Q: The target is a type II toxin-antitoxin system RelE/ParE family toxin from Sphingorhabdus.

Target sequence: MADVSFSNAAVADLSAIDEYSLAQFGEEIGEAYMYGFDKAFALLRDYPLVGSEAFQYGKNYRCMMHRKHRIFYVVDKDMVLIMRILHHAVDSKRALREVSK

Starting nanobody, numbered sequentially along the chain: QVQLVESGGGLVQAGDSLTLSCAASGRLFRFFSMGWFRQHPGKEREFVASISHDGGSAYYADSVKGRFTISRDDVKNMVYLQMNSLKPEDTAVYYCAAAWWHSVLRNAEEAHYWGQGTQVTVSS

A model of the two together, with the target as the first chain:
């Protein structure tokens, strides 16, 4: 089992997703969407390599879909670092470059 | 976002007990690992205690182990630090801290959110 950690950018992404989901769909549906992310992170803890290779974004990058969002993460031995959580329509190359700064 | 507000600090005598509370705003509280750090005058914040997001694991600095107990109430969005057998060296500003989905919050660099702190002063 791997340790799952979050970049500051990924934390901001989750907060924004929660705010948007609450505003658009209300508390019940919004909360269920956020529980889905919790389950997705637990899956990555147990199976770090389950996401698709995404080397175009950097060494050891992987990507997993959760509904309308892509979870971008890097794997290094027993560490999973969640880099960004981006809506599938967002320009991933630009957004991921900003995390590297 | 998440706001953390500490309370319960004060002036006590050595050997006394004190309970610190941290009220967390936001509906995502159950997804956070929570912790307490403290800062002695002129020093950096040091780890005191943390509790995992599901409450299953609690961790303590060696200097407080056996005397302090961390707990959480996910219904009230509260984190508590029960401090027993207080010593003058426990005098510090105590900070509540939160981190997303960390199983362990032991270093200040891992915290994503901080409270403003509450003073604890233990006189001899």
């Amino acid at each position: 089992m791997a340790d799952v950690s979050f970049s500051n950018a990924a934390v901001a992404d989750l907060s924004a997703i929660d705010e948007y989901s609450l505003a658009q769909f209300g508390e019940e549906i919004g909360e269920a969407y956020m529980y889905g992310f919790d389950k997705a992170f637990a899956l990555l803890r147990d199976y770090p390599l389950v996401g698709s290779e995404a080397f175009q974004y950097g060494k050891n990058y992987r990507c997993m879909m959760h509904r309308k969002h892509r979870i971008f993460y890097v794997v290094d031995k027993d560490m999973v670092l969640i880099m960004r959580i981006l809506h599938h329509a967002v320009d991933s190359k630009r957004a991921l470059r900003e995390v590297s700064k | 976002q998440v706001q953390l507000v500490e309370s319960g600090g004060g002036l006590v005598q050595a050997g006394d007990s004190l309970t610190l509370s941290c009220a967390a705003s936001g509906r995502l509280f159950r997804f956070f690992s929570m912790g307490w750090f403290r800062q002695h005058p002129g020093k950096e914040r040091e780890f005191v205690a943390s509790i995992s997001h599901d409450g299953g694991s609690a961790y303590y600095a060696d200097s407080v182990k056996g005397r302090f107990t961390i707990s959480r109430d996910d219904v009230k969005n509260m984190v508590y630090l029960q401090m027993n057998s207080l010593k003058p060296e426990d005098t510090a500003v105590y900070y509540c801290a939160a981190a997303w989905w960390h199983s362990v919050l032991r270093n200040a660099e891992e915290a994503h959110y901080w409270g403003q702190g509450t003073q604890v002063t233990v006189s001899s």

All structures and outcomes here are computed predictions, not measurements. What happens on changing the nanobody's leucine 28 to aspartate, phenylalanine 31 to methionine and histidine 102 to glutamine?

A: The variant comes out behind in the prediction. Neither design is placed reliably on the target, so contacts cannot explain why. The starting sequence remains the template, the best design so far.

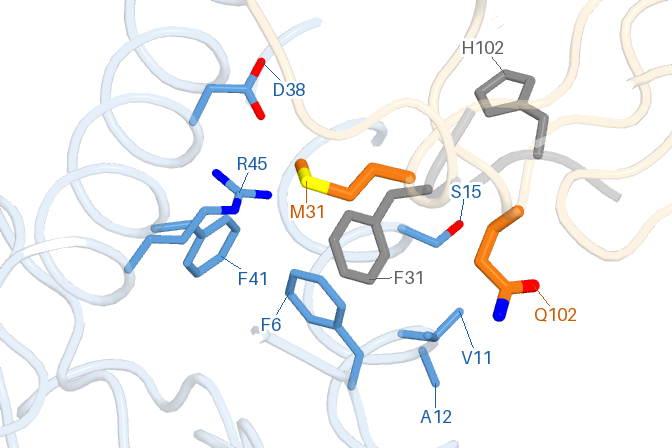
Phenylalanine 31 to methionine and histidine 102 to glutamine, with the old binder overlaid on the new pose: old side chains gray, new ones orange, and target residues, including Phe6, Asp38 and Phe41, blue. Each close-up shows one of several predicted models, with close polar atoms joined by dashes; a bond that most other predictions lack is treated as absent in the text.

Q: What about tryptophan 101 to histidine and alanine 111 to tyrosine?

A: Predicted binding is improved, and this becomes the template. A definite pose emerges, with His101 in CDR3 hydrogen-bonding to the target's Asp3 and Val4 backbone. A smaller, polar ring plausibly suits this strand. Tyr111 makes no lasting contact, though it could contribute indirectly.

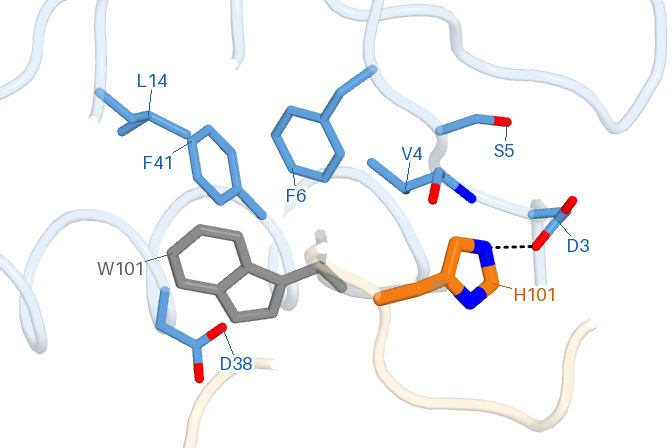
Tryptophan 101 to histidine, with target residues including Asp3, Val4 and Ser5.

Q: And leucine 28 to tyrosine, histidine 102 to alanine and serine 103 to asparagine?

A: Predicted affinity is lower, so the template stays. Its Leu28 rests against the target's Asp18 and Met34, His102 hydrogen-bonds to target Asp38, and Ser103 grazes target Asp3. The variant's placement is uncertain, perhaps because that packing and hydrogen bond are disturbed.

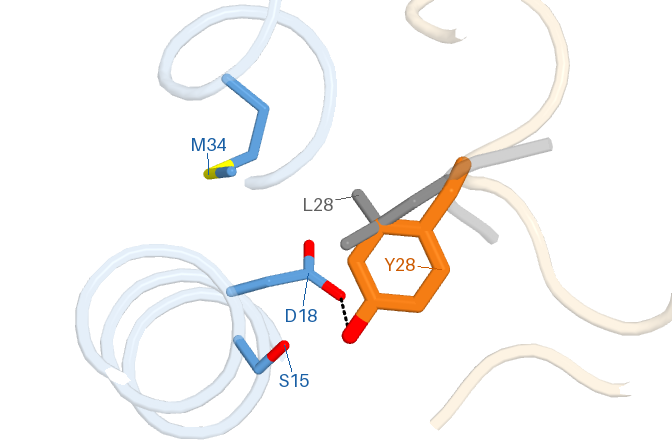
Leucine 28 to tyrosine, with target Ser15, Asp18 and Met34.

Q: How do histidine 53 to serine, serine 103 to asparagine and asparagine 107 to arginine fare?

A: They come out ahead in the prediction and are carried forward. The contacts offer no clear reason, as none of the new residues touches the target consistently. The binder's His102 trades its hydrogen bond with target Asp38 for packing against Arg45.

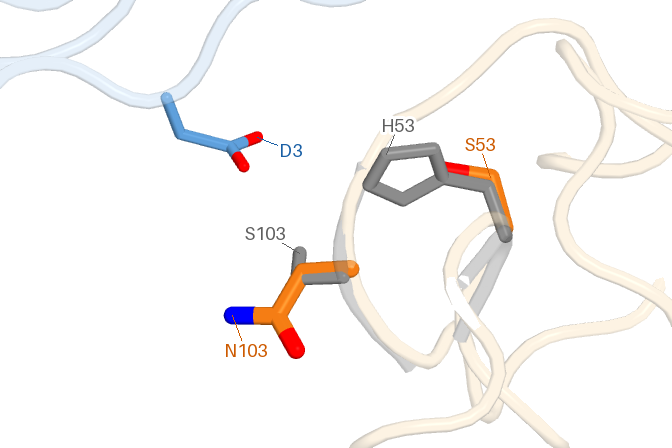
Serine 103 to asparagine and histidine 53 to serine, with target Asp3.

Q: What follows from phenylalanine 31 to tyrosine, tryptophan 100 to tyrosine and tyrosine 113 to phenylalanine?

A: Predicted binding is reduced, and the template holds. The pose shifts: Tyr31 hydrogen-bonds to target Asp38 but gives up Phe31's contacts with Met34 and Tyr35. Tyr100 gains a backbone hydrogen bond to target Phe6 while losing Leu14, Met34 and Phe41. Phe113, lacking a hydroxyl, loses the hydrogen bond to target Ser15 and also leaves Val11. The losses apparently outweigh the gains.

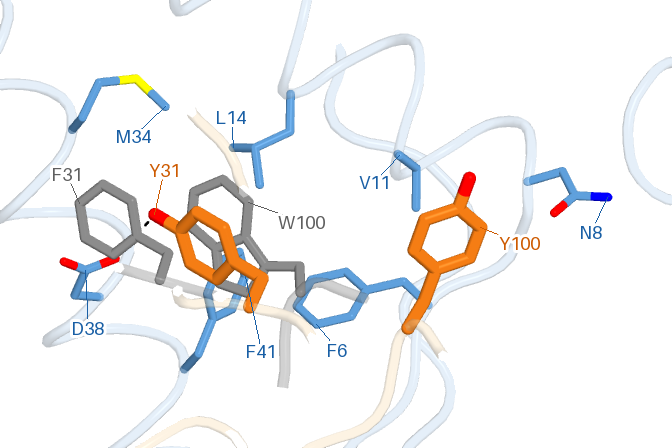
Phenylalanine 31 to tyrosine and tryptophan 100 to tyrosine, with target residues including Phe6, Met34 and Asp38.

Q: What of histidine 101 to phenylalanine, histidine 102 to glycine and valine 104 to proline?

A: This step falls behind in the prediction and is dropped. Phe101 finds hydrophobic target residues, including Phe6, Leu14 and Phe41, but its ring cannot make histidine's hydrogen bonds to Asp3 and Val4. Gly102 only brushes target Arg45, where His102 packs, and position 104 stays out of steady contact.

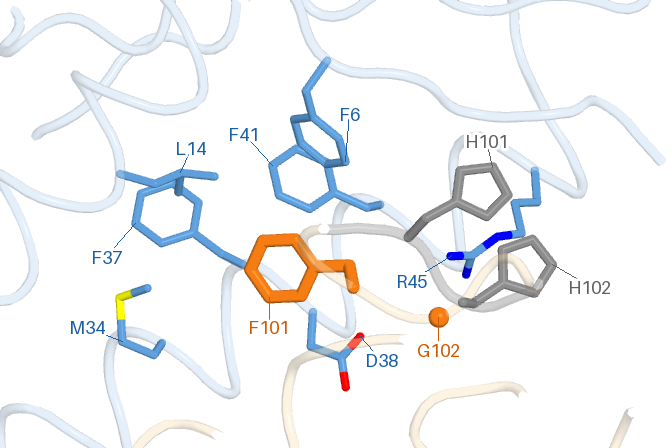
Histidine 101 to phenylalanine and histidine 102 to glycine, with target residues including Phe6, Phe41 and Arg45.

Q: And histidine 101 to glycine with histidine 102 to methionine?

A: The pair lowers predicted affinity and is not kept. Met102 retains contact with target Arg45 and adds Ala42, but Gly101 loses the hydrogen bonds to target Asp3 and Val4. Together with the previous step, this suggests those bonds matter.

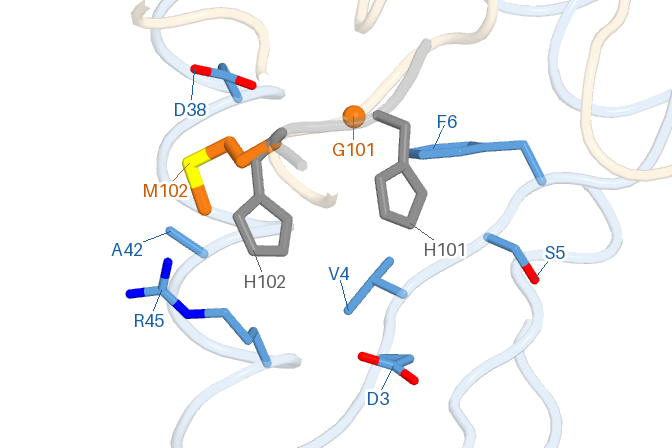
Histidine 102 to methionine and histidine 101 to glycine, with target residues including Asp3, Val4 and Arg45.

Q: What happens with arginine 27 to lysine, leucine 28 to serine and phenylalanine 31 to tryptophan?

A: Predicted binding is greatly reduced, with no dependable pose. In the template, which stays, these CDR1 residues meet the target's helices: Arg27 forms a salt bridge with target Asp18, Leu28 lies against Asp18 and Met34, and Phe31 against Met34, Tyr35 and Asp38. Lysine keeps the charge, but reshaping all three side chains probably spoils the fit.

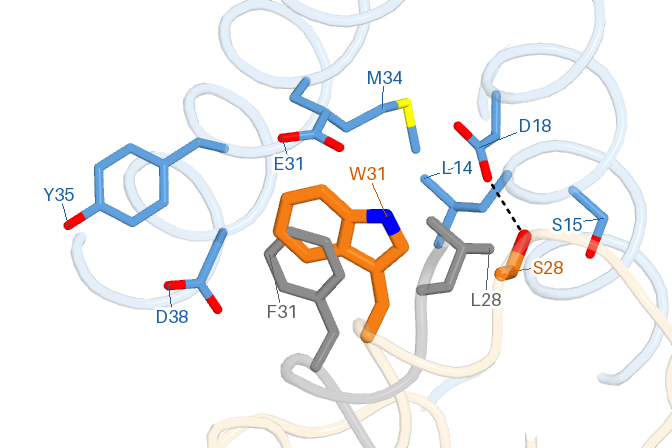
Phenylalanine 31 to tryptophan and leucine 28 to serine, with target residues including Asp18, Met34 and Tyr35.

Q: How about phenylalanine 31 to valine and histidine 112 to phenylalanine?

A: The variant lands far behind in the prediction and is discarded. Its pose is unresolved. Valine may be too short to replace Phe31, and a phenylalanine ring cannot reproduce His112's hydrogen bond to the target's Phe6 backbone.

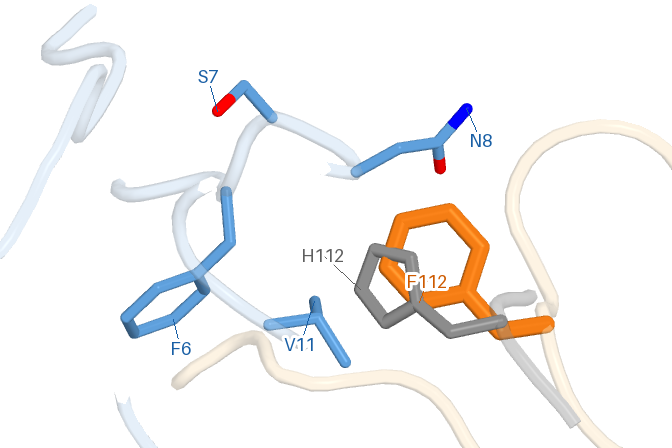
Histidine 112 to phenylalanine, with target Phe6, Ser7, Asn8 and Val11.

Q: And arginine 30 to histidine, phenylalanine 31 to leucine and histidine 112 to phenylalanine?

A: Predicted affinity is much lower, leaving the template in place. No reliable pose is found. Besides replacing Phe31 and His112, this step removes the arginine that pairs with target Glu31, and mostly neutral histidine is probably a poor stand-in.

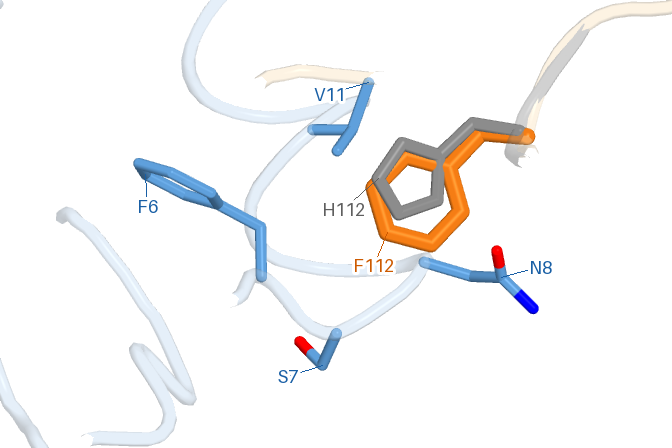
Histidine 112 to phenylalanine, with the variant overlaid on the template's pose and target residues including Phe6 and Val11.

Q: What do leucine 28 to phenylalanine, histidine 102 to alanine and tyrosine 113 to leucine do?

A: They sharply reduce predicted binding and are set aside. The placement is uncertain, but alanine likely gives up packing against target Arg45, leucine lacks the hydroxyl for target Ser15, and a ring at 28 may fit poorly.

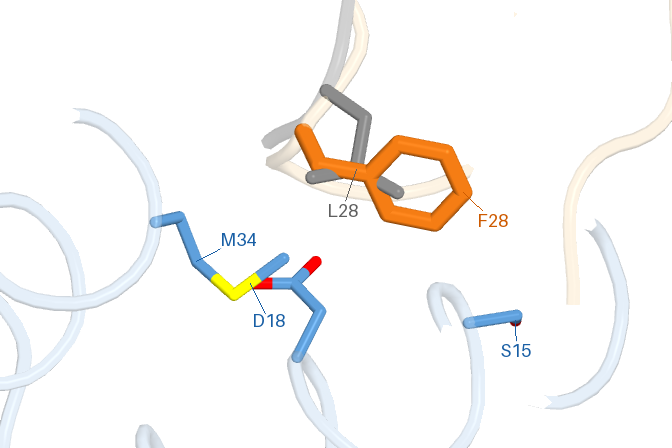
Leucine 28 to phenylalanine, with target Ser15, Asp18 and Met34.

Q: What about leucine 28 to glycine with phenylalanine 31 to tryptophan?

A: This comes out far behind in the prediction, and the template stands. With no trustworthy pose, the explanation is tentative: glycine removes the side chain touching target Asp18 and Met34, while tryptophan may crowd Phe31's site.

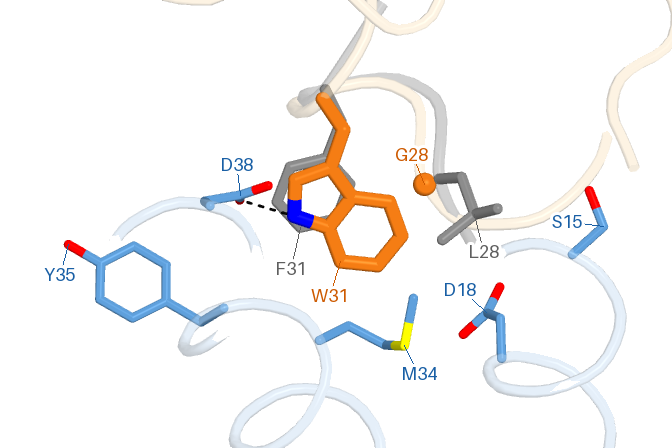
Phenylalanine 31 to tryptophan and leucine 28 to glycine, with target residues including Asp18, Met34 and Asp38.

Q: And alanine 58 to threonine, histidine 102 to leucine and histidine 112 to glutamine?

A: Predicted affinity is higher, giving a new template. The pose shifts, and position 102 moves from target Arg45 to the nonpolar Val4, Phe6 and Phe41, forming a backbone-to-backbone hydrogen bond with Val4. That plausibly offsets Gln112 losing histidine's contacts with target Phe6 and Val11, although no substitution is isolated. Thr58 has no stable contact.

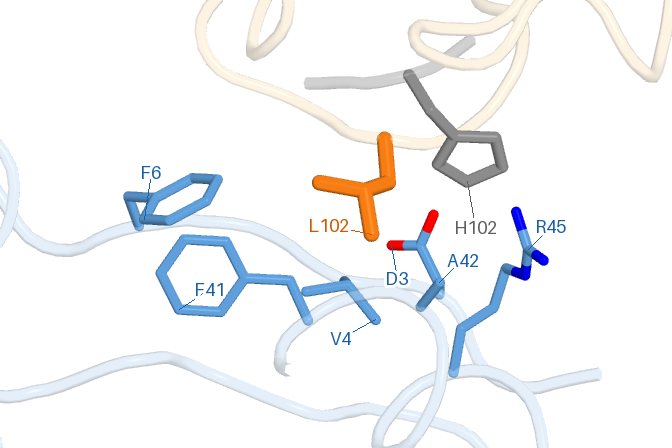
Histidine 102 to leucine, with target residues including Val4, Phe6 and Phe41.

Q: How do serine 57 to tyrosine and leucine 102 to valine fare?

A: Together they improve predicted binding, and both are kept. Tyr57 in CDR2 reaches the target's Met1 and Arg45, which the short serine does not. Val102 preserves the backbone bond and the packing with target Val4 and Phe6, exchanging Phe41 for Arg45. The binder's Asn103 also meets Arg45, so fuller packing there may explain the gain.

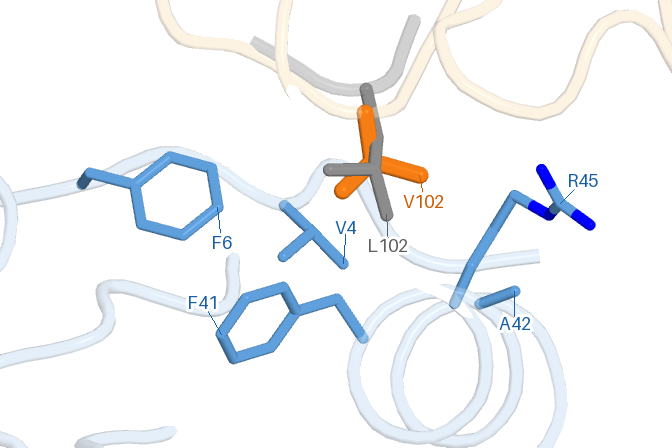
Leucine 102 to valine, with target residues including Val4, Phe6 and Arg45.

Q: What of tryptophan 100 to tyrosine, valine 102 to leucine and alanine 108 to proline?

A: Predicted binding is essentially unchanged, so the template stays. Tyr100 touches target Phe6 and Val11 as tryptophan does, Leu102 adds target Phe41, and Pro108 makes no regular contact. The binder's Arg30 gains a salt bridge to target Asp38, but Tyr57 and Asn103 leave target Arg45. These changes may cancel.

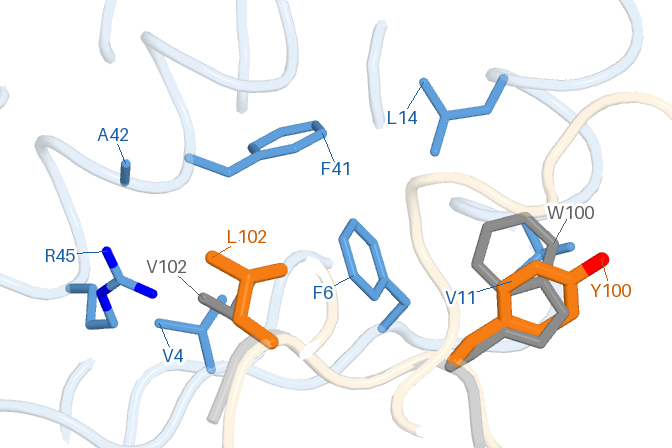
Valine 102 to leucine and tryptophan 100 to tyrosine, with target residues including Phe6, Val11 and Phe41.

Q: And phenylalanine 32 to leucine, tryptophan 100 to tyrosine and valine 104 to alanine?

A: This step comes out ahead in the prediction and becomes the template. Tyr100 keeps target Val11 but loses Phe6, while positions 32 and 104 have no persistent contact before or after. The benefit may be indirect: the binder's Arg30 gains the salt bridge to target Asp38, now without losses around Arg45, and its Leu28 moves from target Asp18 to Leu14.

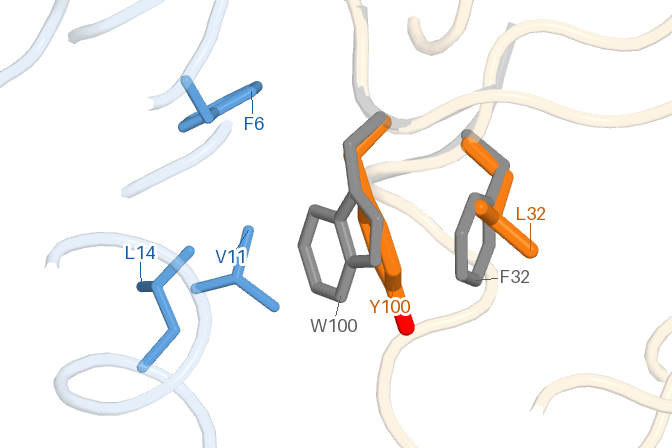
Tryptophan 100 to tyrosine and phenylalanine 32 to leucine, with target Phe6, Val11 and Leu14.

Q: What happens with aspartate 54 to glutamine, tyrosine 100 to leucine and valine 102 to phenylalanine?

A: Predicted affinity is far lower, and none is kept. Neutral Gln54 gives up the salt bridge to target Arg45 and hydrogen-bonds to the Asp38 backbone instead, while the binder's Arg30 loses its bridge to Asp38. Leu100 still touches target Val11, and the bulkier Phe102 keeps its bond to target Val4 but loses Phe6. The missing charge pairs probably contribute.

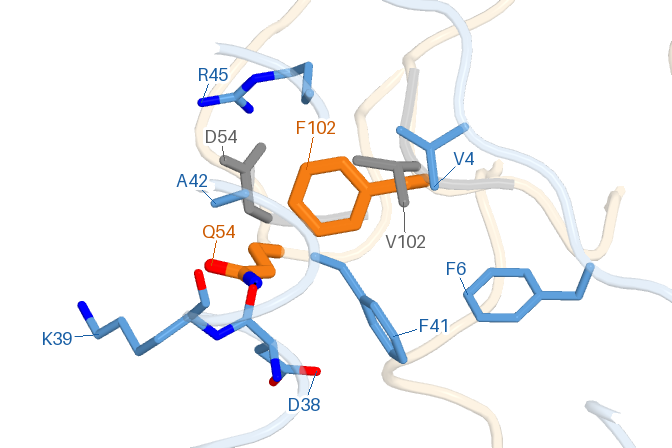
Valine 102 to phenylalanine and aspartate 54 to glutamine, with target residues including Val4, Asp38 and Arg45.

Q: Which design is best overall?

A: The template from the step that introduces Leu32, Tyr100 and Ala104. It also carries Ser53, Tyr57, Thr58, His101, Val102, Asn103, Arg107, Tyr111 and Gln112. It comes out far ahead of the start in the prediction, with a confidently modelled interface.

Final sequence: QVQLVESGGGLVQAGDSLTLSCAASGRLFRFLSMGWFRQHPGKEREFVASISSDGGYTYYADSVKGRFTISRDDVKNMVYLQMNSLKPEDTAVYYCAAAYHVNALRRAEEYQYWGQGTQVTVSS

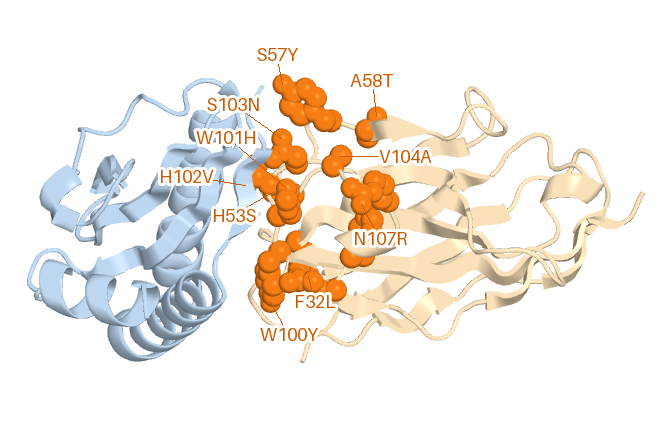
The whole final complex, with the target pale blue, the binder pale orange and side chains that differ from the start as orange spheres.

Q: What does this target want from a binder?

A: Along the target's first strand, the predictions favor a polar, aliphatic, polar run in CDR3. His101 hydrogen-bonds to target Asp3, and Asn103 to the backbone of target Ala2 and Val4. Between them, valine or leucine at 102 pairs its backbone with target Val4 and nestles against Phe6 and Phe41. Tyrosine or tryptophan at 100 covers target Val11.

On the helices, they favor hydrophobic packing flanked by complementary charges. The binder's Leu28 meets target Leu14 and Ser15, and its Phe31 sits among Leu14, Met34, Phe37 and Phe41. Binder Arg27 pairs with target Asp18, Arg30 with target Glu31 and Asp38, and Asp54 with target Arg45, which the binder's Tyr57 also touches.

The predictions disfavor replacing Leu28 or Phe31, removing His101's hydrogen bonding, and neutralizing the salt bridges. Because the substitutions always come in groups, each of these preferences remains an inference.